Interviewer: The target is a YdhG-like domain-containing protein from Enterococcus.

Target sequence: MDSLYHELTQIIEEELQEKGQVYTIGKFTGLGWLFPAEVAGVPKVSLKQYEKTVNLYFFPKENGEPLFPKYESVFKKSNMGKSCLRLKNLNAEKIAAIRALLKKV

Starting minibinder: NAKIQYKKTAKKIKKAVAGEEKETKNIVIDLADEIDDLVDGGASKDDLKQVIDMILFYLFRTLALTGNKSLIKVISKTNRLYSLVENN

Modelled complex:
Amino acid sequence: MDSLYHELTQIIEEELQEKGQVYTIGKFTGLGWLFPAEVAGVPKVSLKQYEKTVNLYFFPKENGEPLFPKYESVFKKSNMGKSCLRLKNLNAEKIAAIRALLKKV
Amino acid sequence: NAKIQYKKTAKKIKKAVAGEEKETKNIVIDLADEIDDLVDGGASKDDLKQVIDMILFYLFRTLALTGNKSLIKVISKTNRLYSLVENN
């Protein structure tokens, strides 16, 4: 069942006001929300299903500072890469954090 | 053996990015070091691909945003690592 992937897709589409599209560049294939065409159309946000996780790839920043460290209490540190969240489930706290992070992409 | 190839290619990625600006260099080197740790720990193909995908996502995004074509060689070596993992 892909309920986590579907739920995350809906959250991203709501926050960005944009439908995701399948995106492949080099070896990377995922669902992408792209920068405008004048920026060469690469994803600013990407979502990808793995065997045990759904990964949300993005670089949220505020005033030039990365935001992921501020969310360590919401997500386990090992699930917060340099530019991704590795998610196995969602709850209200995680959803609120993801929506806040998406406003800063 | 596959582990040796993975670590050798991760080293080539680190060498390829060594001349880049500080943030790019630090991010890519940290991720390549994560590959070394995962290989040493016997991580699955899926775990390795997740980190390689992170490197590719960062590099393609940075190339698009900055126009820095020197990143193409780093992307090429990262794609080789992905192919090695995929094929073993």

Designer: Every structure here is predicted, and each verdict on binding is computed from those models rather than measured.

Interviewer: What does K49F do for the binder?

Designer: It is expected to enhance affinity. Lysine and phenylalanine at this helix 3 position both only graze target Y50, so local contacts don't explain the gain, though binder E86 picks up a salt bridge to target K27. K49F enters the working design.

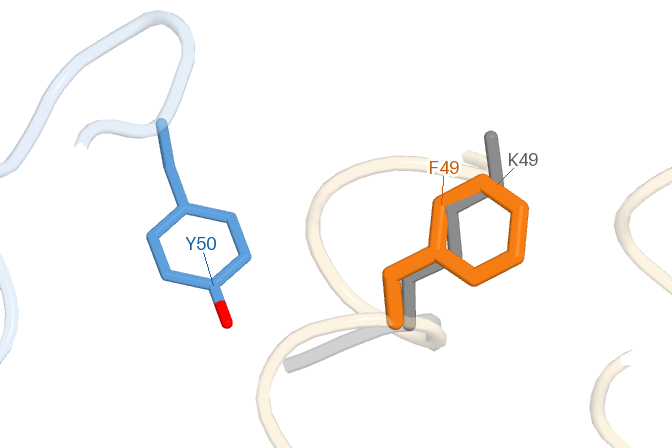
K49F beside target Y50, with the old side chain gray, the new one orange and the target residue blue. The close-ups each come from a single predicted structure, whose polar contacts are dashed; a bond that most other predictions lack is treated as absent in the text.

Interviewer: And N79D, in helix 4?

Designer: That is expected to reduce affinity sharply. The asparagine rests against target K27. An aspartate might seem a natural partner for lysine, but this candidate cannot be placed reliably on the target, so the cause is unclear.

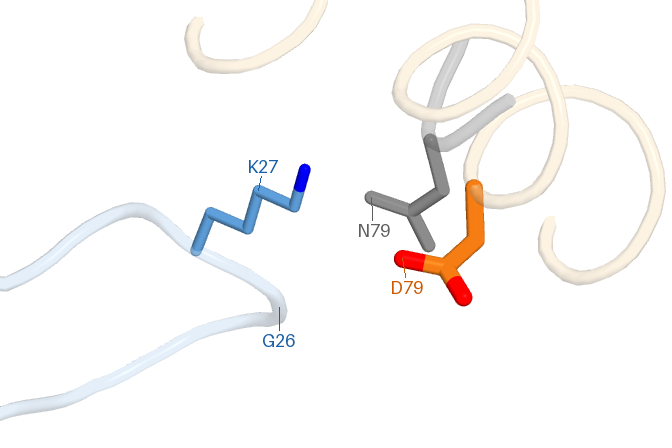
N79D with target G26 and K27.

Interviewer: How does Q50D fare in helix 3?

Designer: Greatly reduced affinity is expected. The glutamine lies against target Y50 and hydrogen bonds to target N55, with a backbone hydrogen bond to target Y57. Aspartate is shorter and charged and may not fit that arrangement, though its binding mode is too uncertain to tell.

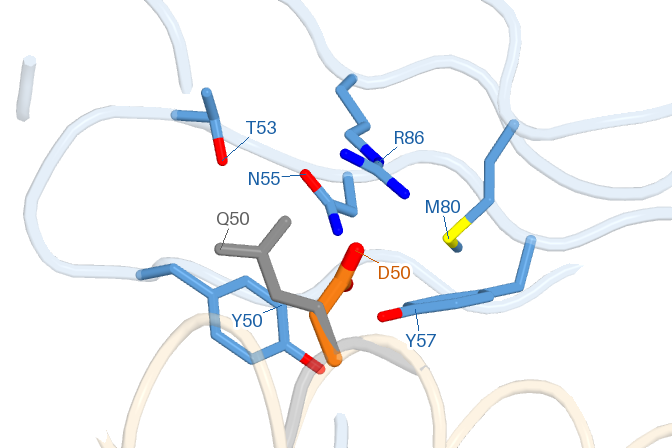
Q50D laid onto the earlier design's pose, with target Y50, T53, N55 and Y57.

Interviewer: What about R61T, further along that helix?

Designer: The edit is expected to reduce affinity. Arginine's long side chain lies against the rings of target F35 and F59, whereas threonine only brushes target F35, V42 and P43. It is probably too short to cover this aromatic patch.

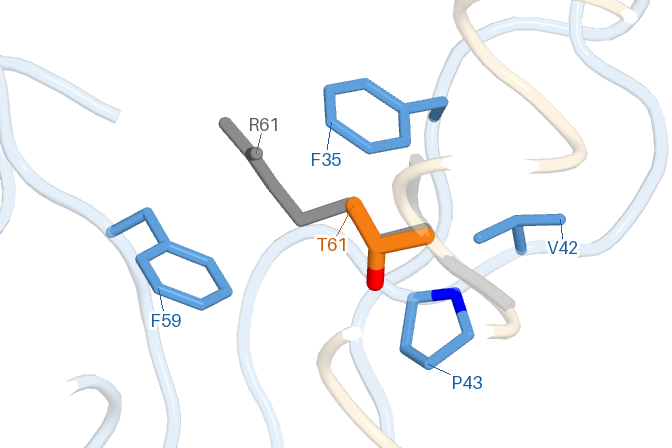
R61T among target F35, V42, P43 and F59.

Interviewer: Back at binder position 49, what happens with F49H?

Designer: Histidine is expected to reduce affinity considerably, and no dependable complex emerges. Phenylalanine hardly meets target Y50, so its contacts don't account for so large an effect. The working design keeps F49.

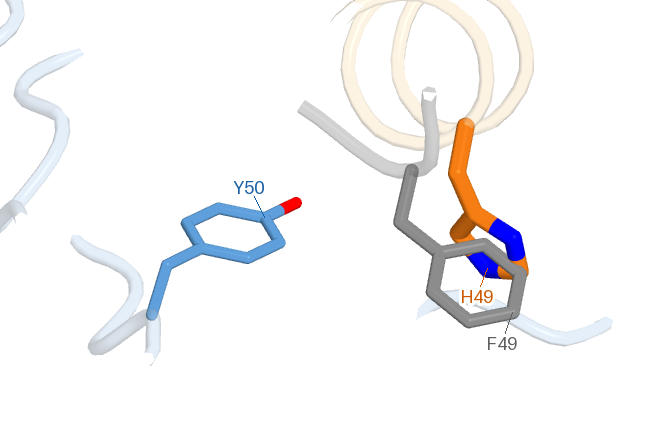
F49H next to target Y50.

Interviewer: And D46V, near the start of helix 3?

Designer: Expect much lower affinity. The aspartate sits against target Y50 and E51 and hydrogen bonds to the E51 backbone. Valine would remove the repulsion between the two acids, but its side chain cannot make that bond. The bond may matter more, although the candidate has no reliable pose to confirm it.

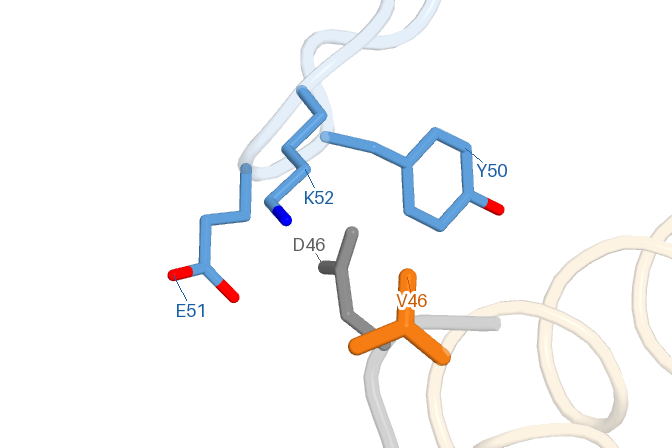
D46V with target Y50, E51 and K52.

Interviewer: What comes of L56K, in the middle of helix 3?

Designer: It is expected to reduce affinity. Leucine nestles against target K27 and F28, while lysine merely skims target I25, G26 and K27. Binder M60's position, here still a phenylalanine, loses target G26, and binder N79 loses its packing with K27. A positive charge may be unwelcome beside that target lysine.

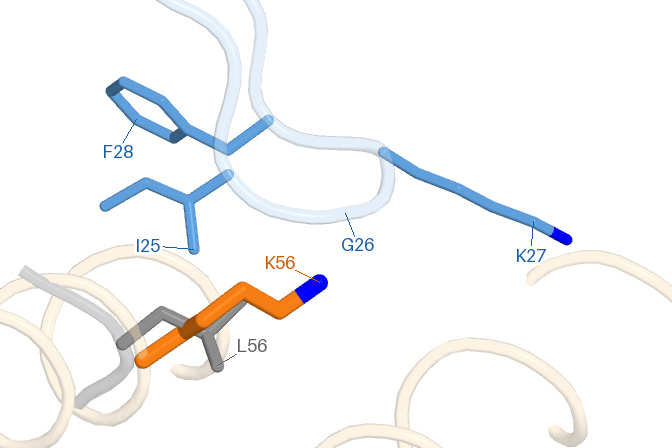
L56K alongside target I25, G26, K27 and F28.

Interviewer: One helical turn on, how does F60N do?

Designer: A steep reduction in affinity is expected. Phenylalanine covers target I25 and G26, and a small polar amide is probably a poor match for that nonpolar surface. The model leaves asparagine's own contacts unresolved.

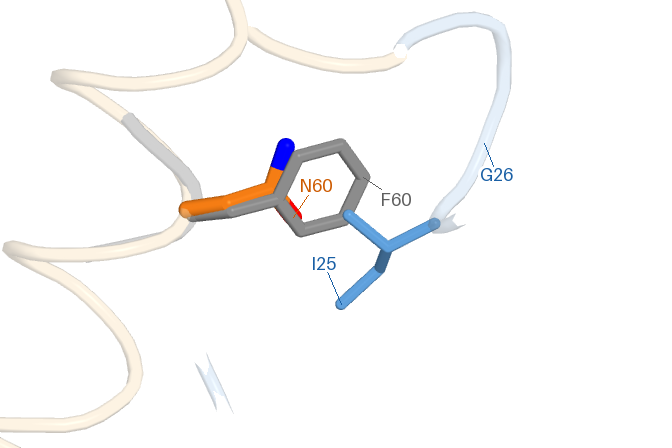
F60N laid onto the earlier design's pose, with target I25 and G26.

Interviewer: And F60M at the same position?

Designer: This candidate is expected to enhance affinity greatly. Methionine keeps the contact with target I25 and trades G26 for F28. Elsewhere, binder E23, L31 and M54 gain packing with target F59, K82 and G81 respectively, while binder F57 loses F59. A flexible nonpolar chain may fit here better than either a rigid ring or a polar amide. F60M joins K49F in the working design.

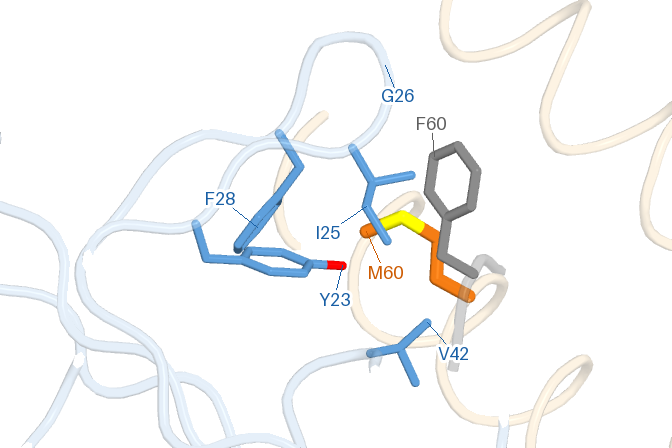
F60M with target Y23, I25, G26, F28 and V42.

Interviewer: What does N79D do on this new background?

Designer: Again it is expected to reduce affinity. The asparagine now both touches target K27 and hydrogen bonds to its backbone. Aspartate scarcely reaches target G26 and K27, although binder S83 gains a hydrogen bond to K27. The site may need the amide's hydrogen bond donor, which aspartate lacks.

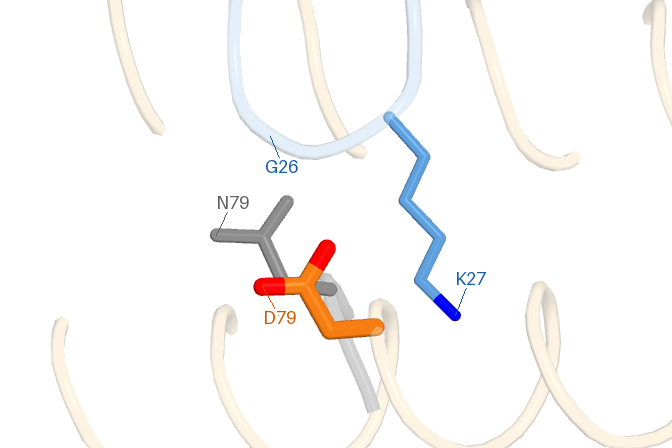
N79D near target G26 and K27.

Interviewer: How about L65N, toward the end of helix 3?

Designer: Affinity is expected to fall a long way. Leucine leans on target F35, a hydrophobic pairing that asparagine would presumably weaken. That remains an inference, since the candidate has no trustworthy placement.

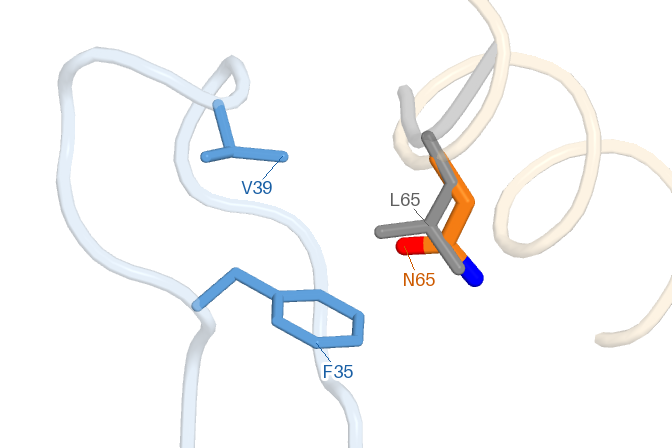
L65N laid onto the earlier design's pose, with target F35 and V39.

Interviewer: Turning to helix 2, what does N26D give?

Designer: Reduced affinity is expected. Neither residue holds a steady contact with the target, so the effect looks indirect. Binder E23, L31 and D53 lose packing with target F59, K82 and Y57 respectively, while binder M54 and F57 pick up F59. Why the added charge shifts these contacts is unclear.

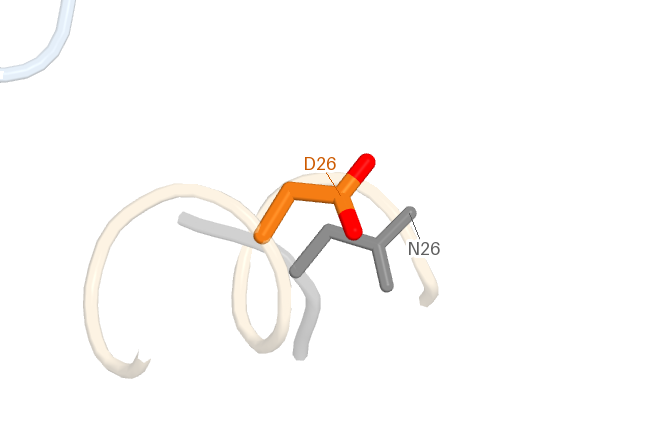
N26D, with no target residue close enough to be drawn.

Interviewer: And E34Q, in the same helix?

Designer: That edit is expected to reduce affinity substantially. Glutamate forms a salt bridge with target R86, whereas neutral glutamine makes only glancing contact with target G81 and R86. The bridge from binder D30 to target K82 also disappears. The two side chains are similar in size, which points to charge as the important feature.

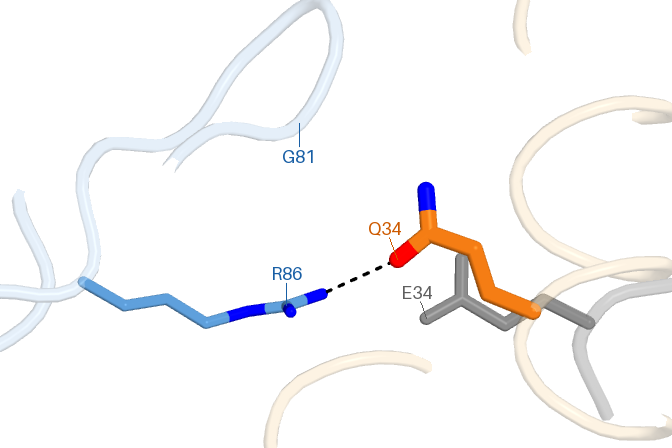
E34Q with target G81 and R86.

Interviewer: What is the outcome for I27R, also in helix 2?

Designer: A large drop in affinity is expected. Isoleucine fits against target F59 and K82. Arginine keeps F59 and hydrogen bonds to target S83, but neither it nor binder L31 retains the packing with K82. Despite some new contacts in helix 3, a positive charge probably sits badly near this target lysine.

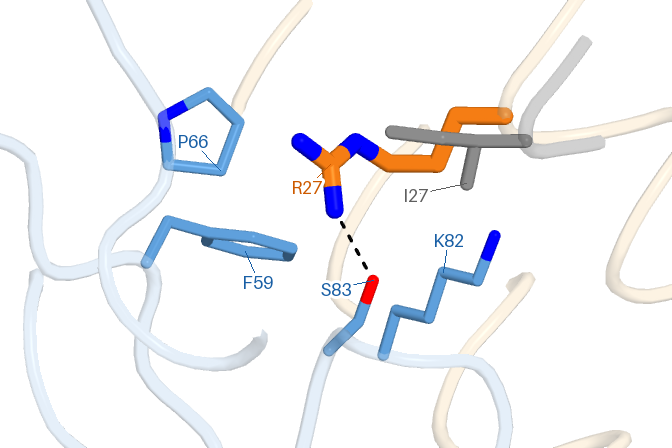
I27R among target F59, P66, K82 and S83.

Interviewer: In helix 3, how does M54L compare?

Designer: Leucine is expected to reduce affinity. Methionine contacts target Y57, G81 and C84, with a backbone hydrogen bond to target S83. Leucine adds packing with target F59 and S83 but gives up G81 and that bond. Binder I27 also loses its packing with target K82, and binder D30 its salt bridge. The branched shape may suit this target loop less well.

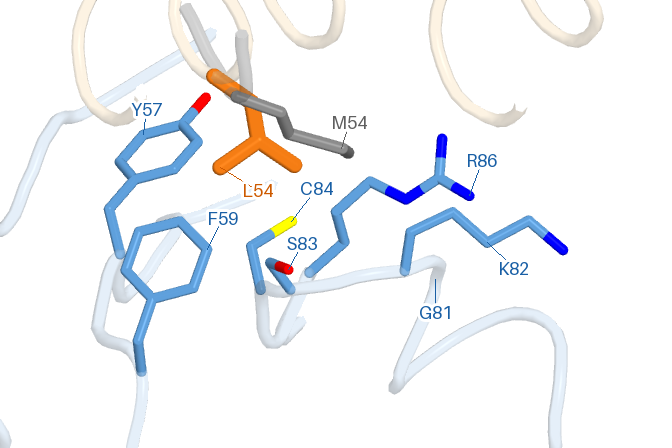
M54L with target Y57, F59, G81, S83 and C84.

Interviewer: What about E23W, in helix 2?

Designer: It is expected to reduce affinity markedly. Glutamate touches target F59 and pairs with the charge of target K61. Tryptophan lies against target P66 and K82 instead, while K82 loses its salt bridge to binder D30 and its packing with binder L31. Both the missing charge and the added bulk may contribute.

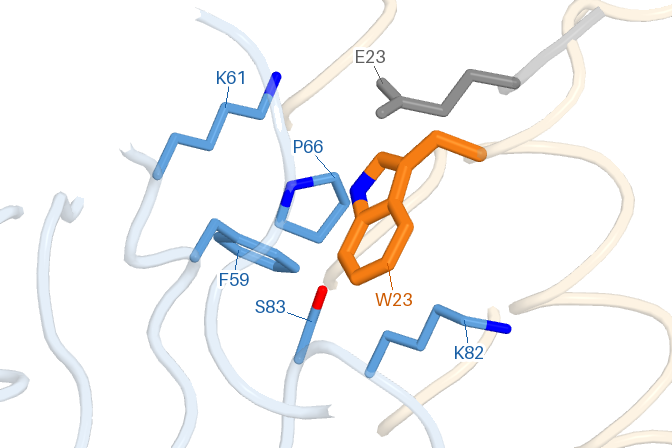
E23W with target F59, K61, P66 and K82.

Interviewer: Returning to binder position 54, what does M54E do?

Designer: Enhanced affinity is expected. Glutamate preserves methionine's contacts with target Y57, G81 and C84 and the backbone bond to target S83. It adds hydrogen bonds to the backbone of target K82 and S83 and to that serine's side chain, plus a salt bridge with target R86. Separately, the binder's own S83 gains a hydrogen bond to target K27. Glutamate seems to offer methionine's reach with a tip that suits this polar, positively charged region. The working design takes on M54E.

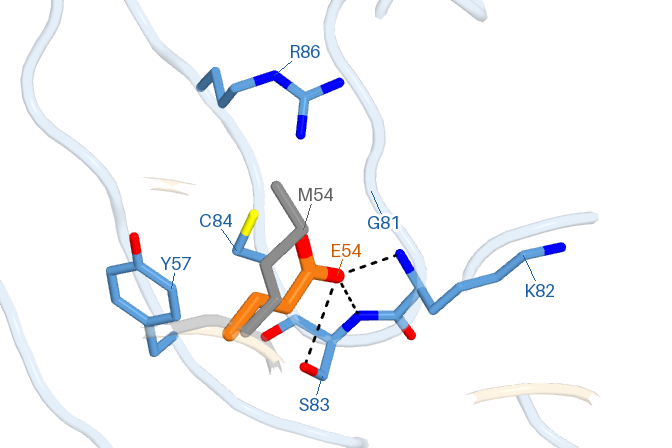
M54E with target Y57, G81, K82, S83, C84 and R86.

Interviewer: And L31V, in helix 2?

Designer: Affinity is expected to stay about the same. Valine meets target K82 as leucine does, so the smaller side chain appears sufficient, although binder N79 and S83 lose their hydrogen bonds to target K27. The working design retains leucine.

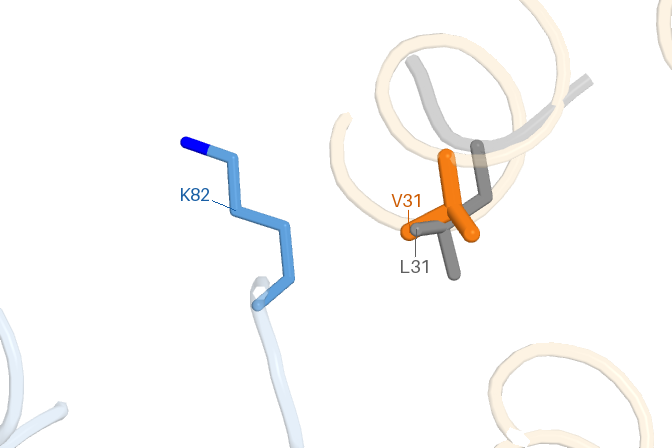
L31V beside target K82.

Interviewer: How does Q50Y turn out in helix 3?

Designer: The candidate is expected to reduce affinity. Glutamine here hydrogen bonds to both T53 and N55 of the target. Tyrosine packs more widely, adding target T53, N55 and R86, but forfeits the bond to N55, and binder D46 loses its packing with target E51. The extra surface apparently does not make up for glutamine's polar fit.

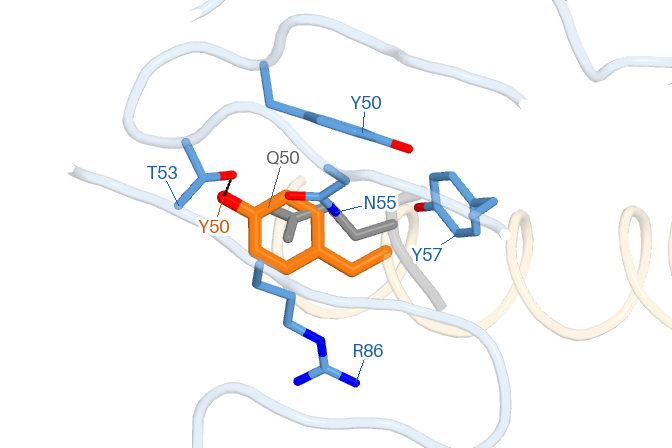
The binder's Q50Y with target Y50, T53, N55, Y57 and R86.

Interviewer: Which design comes out best overall?

Designer: The one carrying K49F, F60M and M54E. Together they are expected to enhance affinity greatly over the start, and the interface is predicted with confidence.

Final sequence: NAKIQYKKTAKKIKKAVAGEEKETKNIVIDLADEIDDLVDGGASKDDLFQVIDEILFYLMRTLALTGNKSLIKVISKTNRLYSLVENN

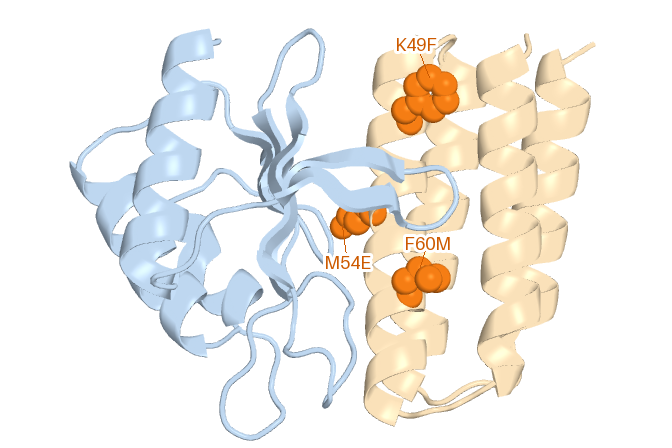
The whole final complex, with the target pale blue, the binder pale orange and the side chains changed by K49F, M54E and F60M as orange spheres.

Interviewer: So what does this target want from a binder?

Designer: The predictions favor an interface centered on binder helix 3. One stretch is polar: D46 bonds to the backbone of target E51, Q50 to target T53 and N55, and D53 pairs with target K48, while E54 engages the target's K82 and S83 loop and R86. The other stretch supplies nonpolar surface: L56 on target F28, F57 against target P43 and Y57, a flexible M60 on target I25, and L65 and the long chain of R61 on target F35. Phenylalanine is preferred at binder position 49, for reasons the contacts leave open.

On the binder's flanking helices, the models favor acids at 23 and 30 facing target K61 and K82, aliphatic side chains at 27 and 31, and a neutral asparagine at 79. Glutamate is favored over glutamine at 34, though that comparison comes before binder E54 takes up target R86. The predictions argue against placing positive charge near target K27 or K82, removing the interface acids, putting small polar residues on the hydrophobic patches, or trading a well-placed hydrogen bond for bulk.